# A nanobody at the surface of HesB

The starting design is a nanobody modelled against the Fe-S cluster assembly protein HesB from Nocardioides. Its CDR2 loop lies across a largely nonpolar patch of helix and strands, while its framework cradles a neighboring target loop. Structures and binding outcomes alike come from computation, not measurement.

Target sequence: MLTLTENASTIVKQLTHVPEAPETAGLRISGAAEEGFAVTAAGQPEAGDSVVEQDGAVVYLDATAAQQLDAMVLDAGVDDTGAVQFGLTAQA

Starting nanobody: EVQLVESGGGLVQAGGSLRLSCVASGITIAGDTMAWYRQPPGNERDWVATIYLNLTLFADSVKGRFTVSRDNAKNTLYLQMNSLEPEDTATYYCWDNDHDIWGQGTLVTVSS

Backbone model:
């Protein structure tokens, strides 16, 4: 099952810290490793998504991403331009 | 003085477009979580969109029609509204979560 670093969890939770925004807000990961994964903000899962919840952060995964990222860790950071960059590493 | 000032509202026909601006003074918005809200006449204020860094999230009622962007050099948040409907009629407010500051609002009226 995909796990999140503290940095990733913190970034995801910012999407829900706004009043009246959906509590189901989180990230959605879709696509495949061959083509590169897309990471977007989402208010709710799409049909057939897998759900990962950790420390109040929610990540939705399409079927391919759920299979390919099962043993991975999602990390996130903010680069010099202020943009979020996501990274994937293997679980220890 | 710390403030957010919205502008760009007005009267538009259904199907039209408007771009709202929210200019910040006295704070830097670049790292802040910010949001757009709207209050239809006689109704409660509703959440419209959130922006955190380059991540954006939209209420289902506006998804696909509205976009949000931020120009850090101008310290300005934008809301682009396309395919406007009469139900979009409201006073639109920007809000900075990190500083808990609201703008004064800008009125958008969409005629049928």
């Amino acid at each position: 099952m995909l796990t999140l670093t503290e940095n990733a969890s913190t970034i995801v939770k910012q999407l829900t810290h706004v009043p009246e925004a959906p509590e189901t807000a989180g990230l959605r990961i879709s696509g495949a490793a061959e083509e590169g994964f897309a990471v977007t903000a989402a208010g709710q899962p799409e049909a057939g998504d897998s759900v990962v919840e950790q420390d109040g952060a929610v990540v939705y995964l399409d079927a391919t991403a759920a299979q390919q990222l099962d043993a991975m860790v999602l990390d996130a950071g903010v680069d010099d331009t202020g943009a979020v960059q996501f990274g994937l590493t293997a679980q220890a | 003085e710390v403030q957010l000032v919205e502008s760009g509202g007005g009267l538009v026909q259904a199907g039209g477009s408007l771009r709202l601006s929210c200019v910040a003074s006295g704070i830097t918005i670049a790292g802040d979580t910010m949001a757009w809200y709207r209050q239809p006449p006689g109704n409660e204020r509703d959440w419209v969109a959130t922006i955190y860094l380059n991540l954006t999230l939209f209420a289902d009622s506006v998804k696909g029609r509205f976009t949000v962007s931020r120009d850090n050099a101008k310290n300005t948040l934008y809301l682009q509204m396309n395919s406007l409907e009469p139900e979009d009629t409201a006073t639109y407010y920007c809000w900075d979560n990190d500083h808990d500051i609201w703008g004064q609002g800008t009125l958008v009226t969409v005629s049928s």

Numbering is sequential along each chain, with no antibody scheme. In CDR2, Tyr52 rests on target Ile11 and Gln14, Leu53 meets target Val84, and Asn54 hydrogen-bonds to that valine's backbone. Leu55 nestles among target Leu15, Leu27, Val84 and Phe86, and Leu57 covers target Ala41 and Ala42. Framework Tyr37 and Trp47, with Trp95 of CDR3, hold the target loop from Val18 to Pro22.

Each step mutates the template, meaning the best design so far.

## CDR2 against the strands and helix

If the binder carried N54L, would its predicted binding get stronger? No, it would weaken sharply. Asn54 lies against target Ala83 and hydrogen-bonds to the backbone of target Val84, a bond that a leucine side chain cannot make. That loss may matter, but the variant has no reliable pose to inspect. Asn54 stays.

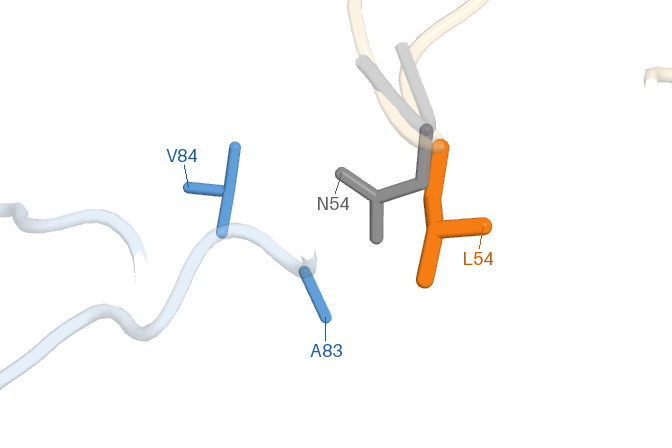
N54L beside target Ala83 and Val84, with the old side chain gray, the new one orange and target residues blue. Each close-up shows one of several predicted models, with close polar atoms joined by dashes; some don't hold up in repeat predictions, and the text doesn't count them.

How would binding shift if the binder took on T56R and L57E? It is predicted to weaken greatly. Thr56 only grazes target Ala41, while Leu57 covers target Ala41 and Ala42. Charged groups probably suit this nonpolar surface poorly, though the variant cannot be placed with confidence and neither mutation can be blamed alone. Both are dropped.

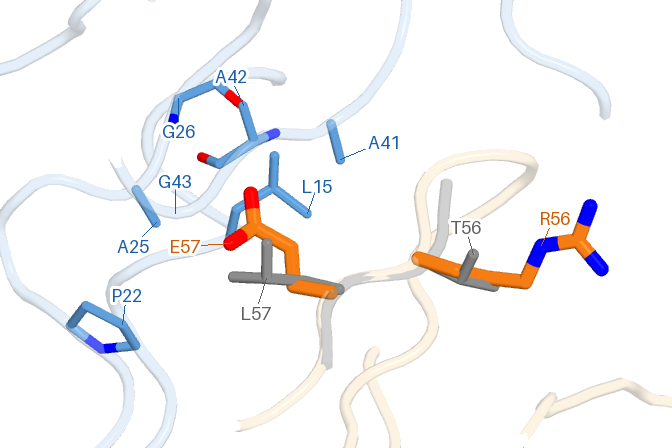
T56R and L57E, overlaid on the template's pose near target Leu15, Ala25, Ala41 and Ala42.

Is the computed effect of L53I on affinity positive, negative, or null? Positive. Leu53 touches target Val84, and isoleucine keeps that contact while adding target Ala83. Elsewhere, binder Thr33 gains a hydrogen bond to the backbone of target Gln14, and binder Thr50 and Tyr52 reach target Leu15. Branching closer to the backbone may seat the loop more snugly. Ile53 enters the template.

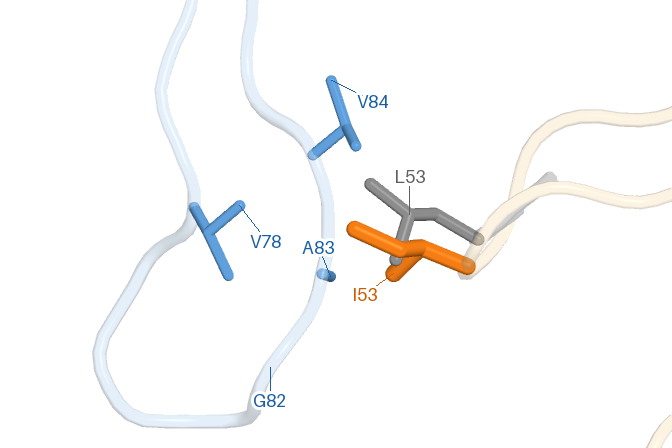
L53I beside target Val78, Gly82, Ala83 and Val84.

What's the binding verdict on L57F? Favorable: stronger predicted binding. Leu57 at this point contacts target Leu15, Ala41 and Ala42. Phenylalanine keeps these and extends to target Thr16, Ala25 and Gly43, although binder Tyr52 slips off target Leu15. Such small target residues plausibly leave room for a broad, flat ring. Phe57 is carried forward.

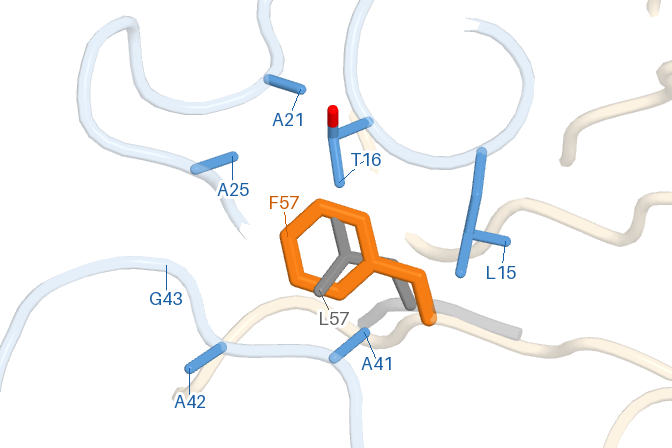
L57F among target Leu15, Thr16, Ala25, Ala41, Ala42 and Gly43.

With Y52D, is binding tightened or loosened? Greatly loosened, by the look of the prediction. Tyr52 spans target Ile11, Gln14 and Val84, bridging helix and strand, whereas the aspartate variant finds no dependable placement. A short, charged side chain is probably a poor substitute for a ring on this mostly nonpolar surface. Tyr52 stays.

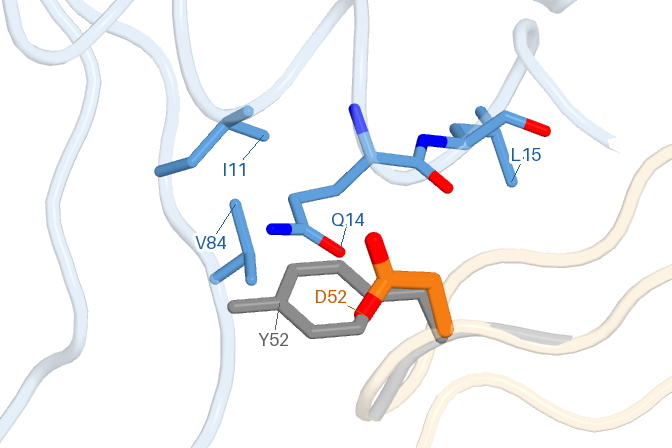
Y52D, overlaid on the template's pose near target Ile11, Gln14, Leu15 and Val84.

If the binder carried N54Y, would it hold the target more strongly? No, modelled binding would be far weaker. Asn54 fits against target Ala83 and Val84 while bonding to the latter's backbone. A bulky ring may be unable to reproduce that close polar fit, though no convincing complex emerges to show it. The template is unchanged.

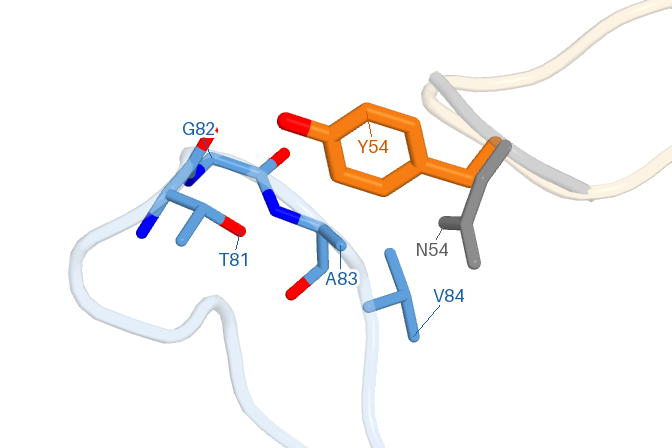
N54Y, overlaid on the template's pose near target Thr81, Gly82, Ala83 and Val84.

How would binding shift with N54T and F57L together? It would likely weaken a great deal, and the prediction yields no settled pose. Restoring Leu57 gives up the ring that reaches target Thr16, Ala25 and Gly43. Yet only N54T separates this variant from the earlier L53I design, which does dock, suggesting that threonine cannot replace asparagine against target Val84. Neither mutation is kept.

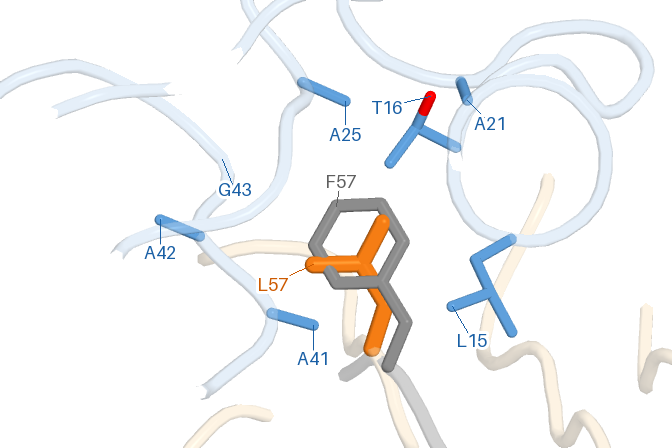
F57L among target Leu15, Thr16, Ala25, Ala41, Ala42 and Gly43.

## The rim of the interface

Is the effect of D32S with I53R on predicted affinity positive, negative, or null? Positive. Position 32, in CDR1, makes no lasting target contact in either form. Arg53 keeps target Val84, trades target Ala83 for Val78, and hydrogen-bonds to the backbone of target Gly82. Arginine offers both a nonpolar stem and a polar tip, which may help, but D32S could also contribute. Both join the template.

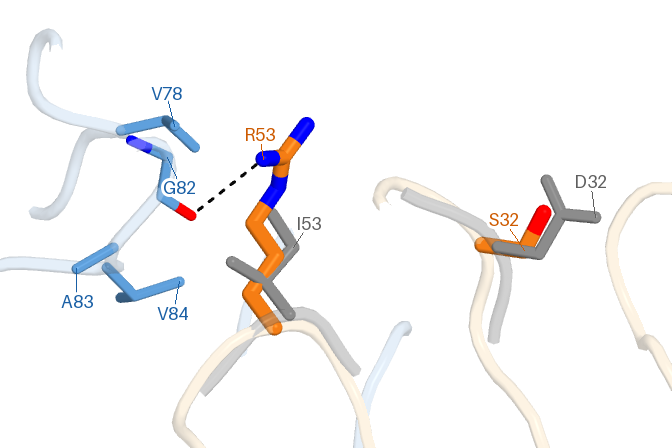
I53R and D32S, with target Val78, Gly82, Ala83 and Val84.

What's the verdict on H99N? Indifferent: no real change in computed binding. Neither histidine nor asparagine at this CDR3 position steadily touches the target, which probably explains the result. The template keeps His99.

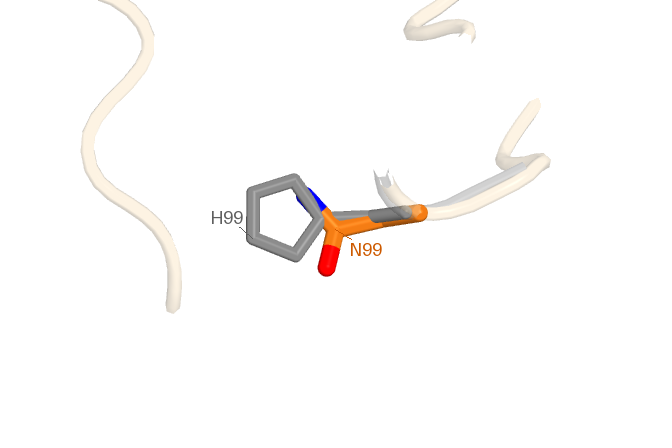
H99N, with no target residue close enough to be drawn.

## The center of the interface

With Y52W and N54K, is binding tightened or loosened? Much loosened, according to the model. Tyr52 lies on target Ile11, Gln14 and Val84, with Asn54 bonded to that same valine's backbone. Both replacements are larger and might crowd the site, but without a trustworthy pose or separate tests the cause remains open. The template stands.

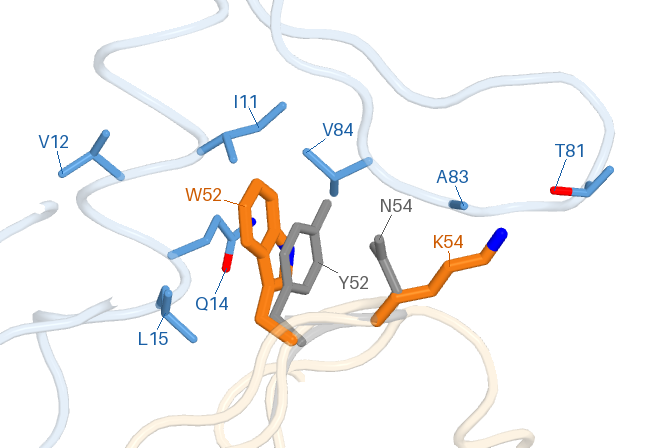
Y52W and N54K, overlaid on the template's pose near target Ile11, Gln14, Ala83 and Val84.

If the binder carried Y52F and R53Q, would binding get stronger? No, it is predicted to fall steeply. Phenylalanine removes the hydroxyl from the ring beside target Gln14, while glutamine shortens and neutralizes the side chain that reaches target Val78 and Gly82. The variant has no clear placement, and the old contacts do not explain so large a loss. Both mutations are set aside.

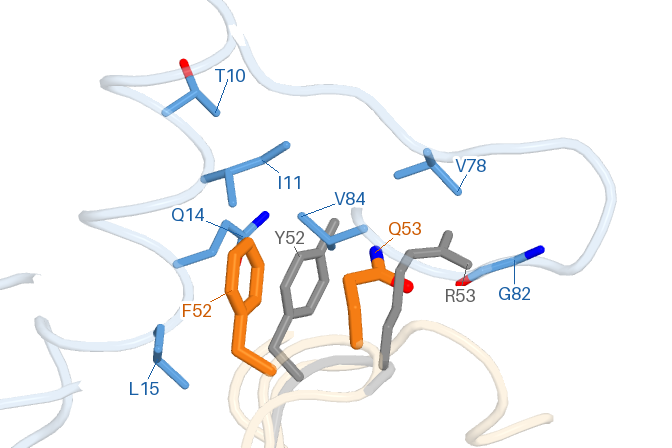
Y52F and R53Q, overlaid on the template's pose near target Ile11, Gln14, Val78, Gly82 and Val84.

How would binding shift if the binder took on T50I and Y52R? It is expected to weaken severely. Thr50 sits against target Leu15, and Tyr52 covers target Ile11, Gln14 and Val84. Added bulk at the first site or charge at the second could disturb this packing, though the variant's own contacts are too uncertain to read. Neither is retained.

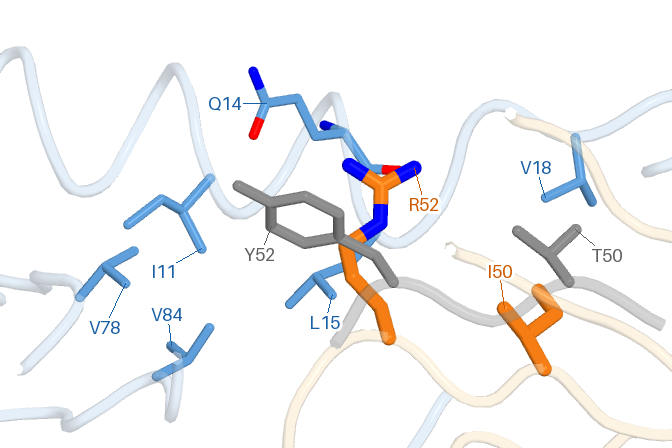
T50I and Y52R near target Ile11, Gln14, Leu15, Val18 and Val84.

## CDR3, the target loop and the strand edge

Is the modelled effect of N54M with W95I on affinity positive, negative, or null? Strongly negative. Methionine lacks the amide that Asn54 presents to target Val84, and isoleucine lacks the broad ring that Trp95 lays on target Val18 and Pro19. Either loss could explain why no reliable complex appears. The template keeps both original residues.

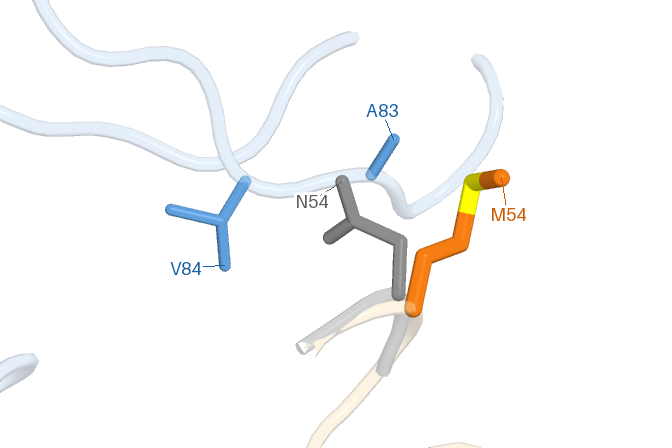
N54M, overlaid on the template's pose beside target Ala83 and Val84.

What's the binding verdict on G31E with D100K? Favorable: binding is computed to be stronger. Neither position, in CDR1 and CDR3 respectively, holds a steady target contact before or after. However, binder Asn97 now hydrogen-bonds to the backbone of target His17 and leans on target Val18, which binder Trp95 releases. The altered charges may shift the loops indirectly, with neither mutation clearly responsible. Both are carried forward.

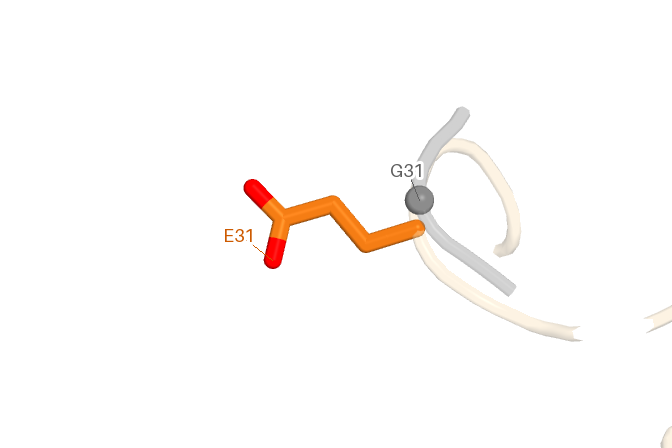
G31E, with no target residue near enough to be drawn.

With N54Q and D98S, is binding tightened or loosened? Loosened considerably, the prediction suggests. Gln54 still touches target Ala83 and Val84 and keeps the backbone hydrogen bond. Ser98 loses the faint contact of Asp98 with target Gln14, and binder Tyr52 gains target Leu15. These small differences do not explain the drop, but they show that preserving the bond is no guarantee. The pair is dropped.

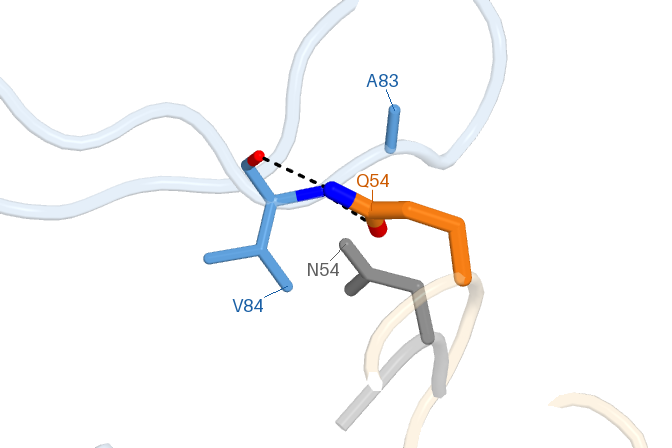
N54Q beside target Ala83 and Val84.

## The flanks of CDR2

If the binder carried R53L, would its predicted binding get stronger? No, it would stay about the same. Leucine still contacts target Val78 and Val84 but loses the hydrogen bond to target Gly82. Binder Tyr52 and Asn54 lose their packing against target Val84, while Tyr52 picks up target Leu15. The arginine's bond therefore seems dispensable in this setting. Arg53 remains in the template.

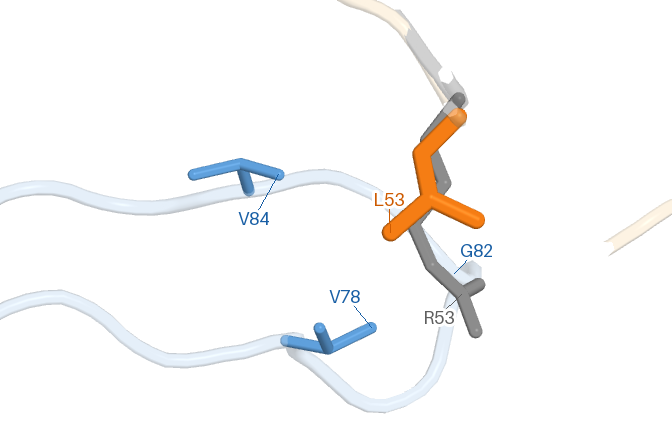
R53L beside target Val78, Gly82 and Val84.

How would binding shift with Y52N and N97Q? The model expects it to weaken drastically. Tyr52 now lies on target Gln14 and Val84, and Asn97 engages target His17 and Val18. Shrinking one side chain and lengthening the other may spoil both fits, although no credible pose is available to check. The template is unchanged.

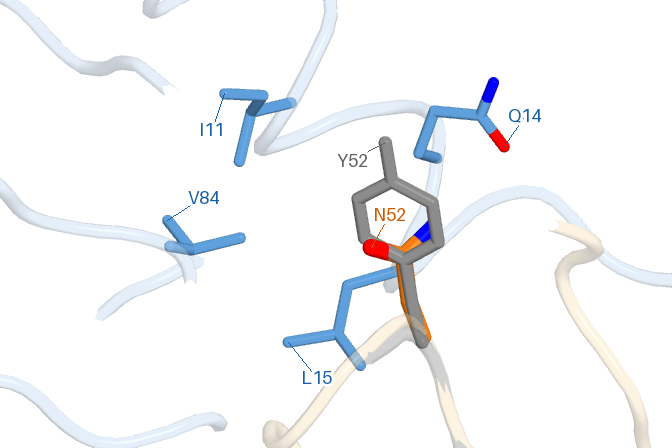
Y52N, overlaid on the template's pose near target Ile11, Gln14, Leu15 and Val84.

Is the effect of Y52M with F57M on computed affinity positive, negative, or null? Negative. Met52 keeps target Gln14 and Val84 and adds target Ile11 and Leu15. Met57 retains target Thr16, Ala25 and Ala41 but loses target Leu15, Ala42 and Gly43. Binder Thr33 also loses a hydrogen bond to target Gln14, and binder Trp47 leaves target Val18. Flexible nonpolar chains seem to preserve the pose while fitting less well, as a pair, than the rings. Neither is adopted.

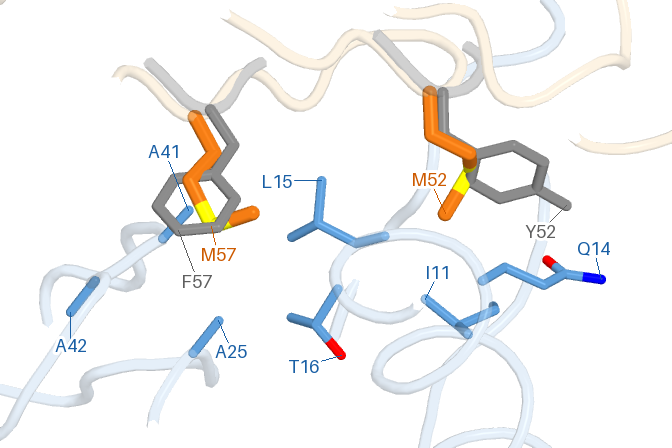
Y52M and F57M among target Ile11, Gln14, Leu15, Thr16, Ala25, Ala41 and Ala42.

## The whole interface

The best design carries G31E, D32S, L53R, L57F and D100K relative to the start. It is predicted to bind far better, with a confidently modelled interface.

Final nanobody: EVQLVESGGGLVQAGGSLRLSCVASGITIAESTMAWYRQPPGNERDWVATIYRNLTFFADSVKGRFTVSRDNAKNTLYLQMNSLEPEDTATYYCWDNDHKIWGQGTLVTVSS

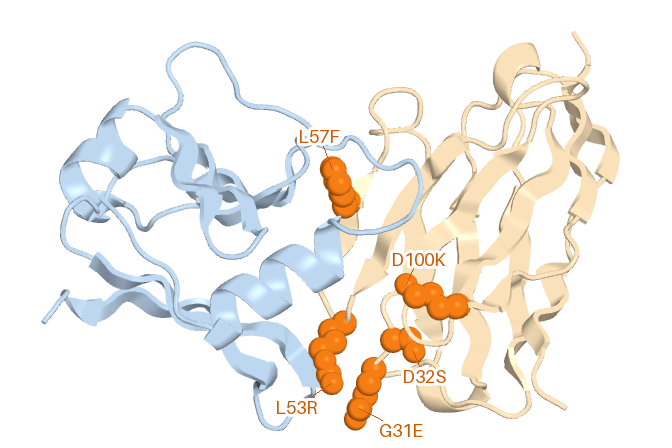
The whole final complex, with the target pale blue, the binder pale orange and side chains that differ from the start as orange spheres.

The predictions favor a CDR2 that combines nonpolar packing with a close polar fit to the target's backbone. At binder position 57, they prefer phenylalanine to leucine over target Leu15, Ala25 and Ala41 to Gly43. They favor keeping Tyr52 between target Gln14 and Val84, and Asn54 at the backbone of target Val84. Every variant replacing either fares worse, although many carry a second mutation. Position 53 is more permissive, accepting leucine, isoleucine or arginine, each able to lay a carbon chain against target Val84.

Around this core, binder Thr33 bonds to target Gln14, binder Thr50 and Leu55 meet target Leu15, and binder Tyr37, Trp47, Trp95 and Asn97 hold the target loop from His17 to Pro22. None is mutated alone, so their importance is inferred from contacts.

The predictions argue against aspartate at 52, against a charged pair at 56 and 57, and against replacing Asn54 with a nonpolar, bulky or branched side chain. They accommodate charge more readily at the rim, at binder positions 31, 53 and 100.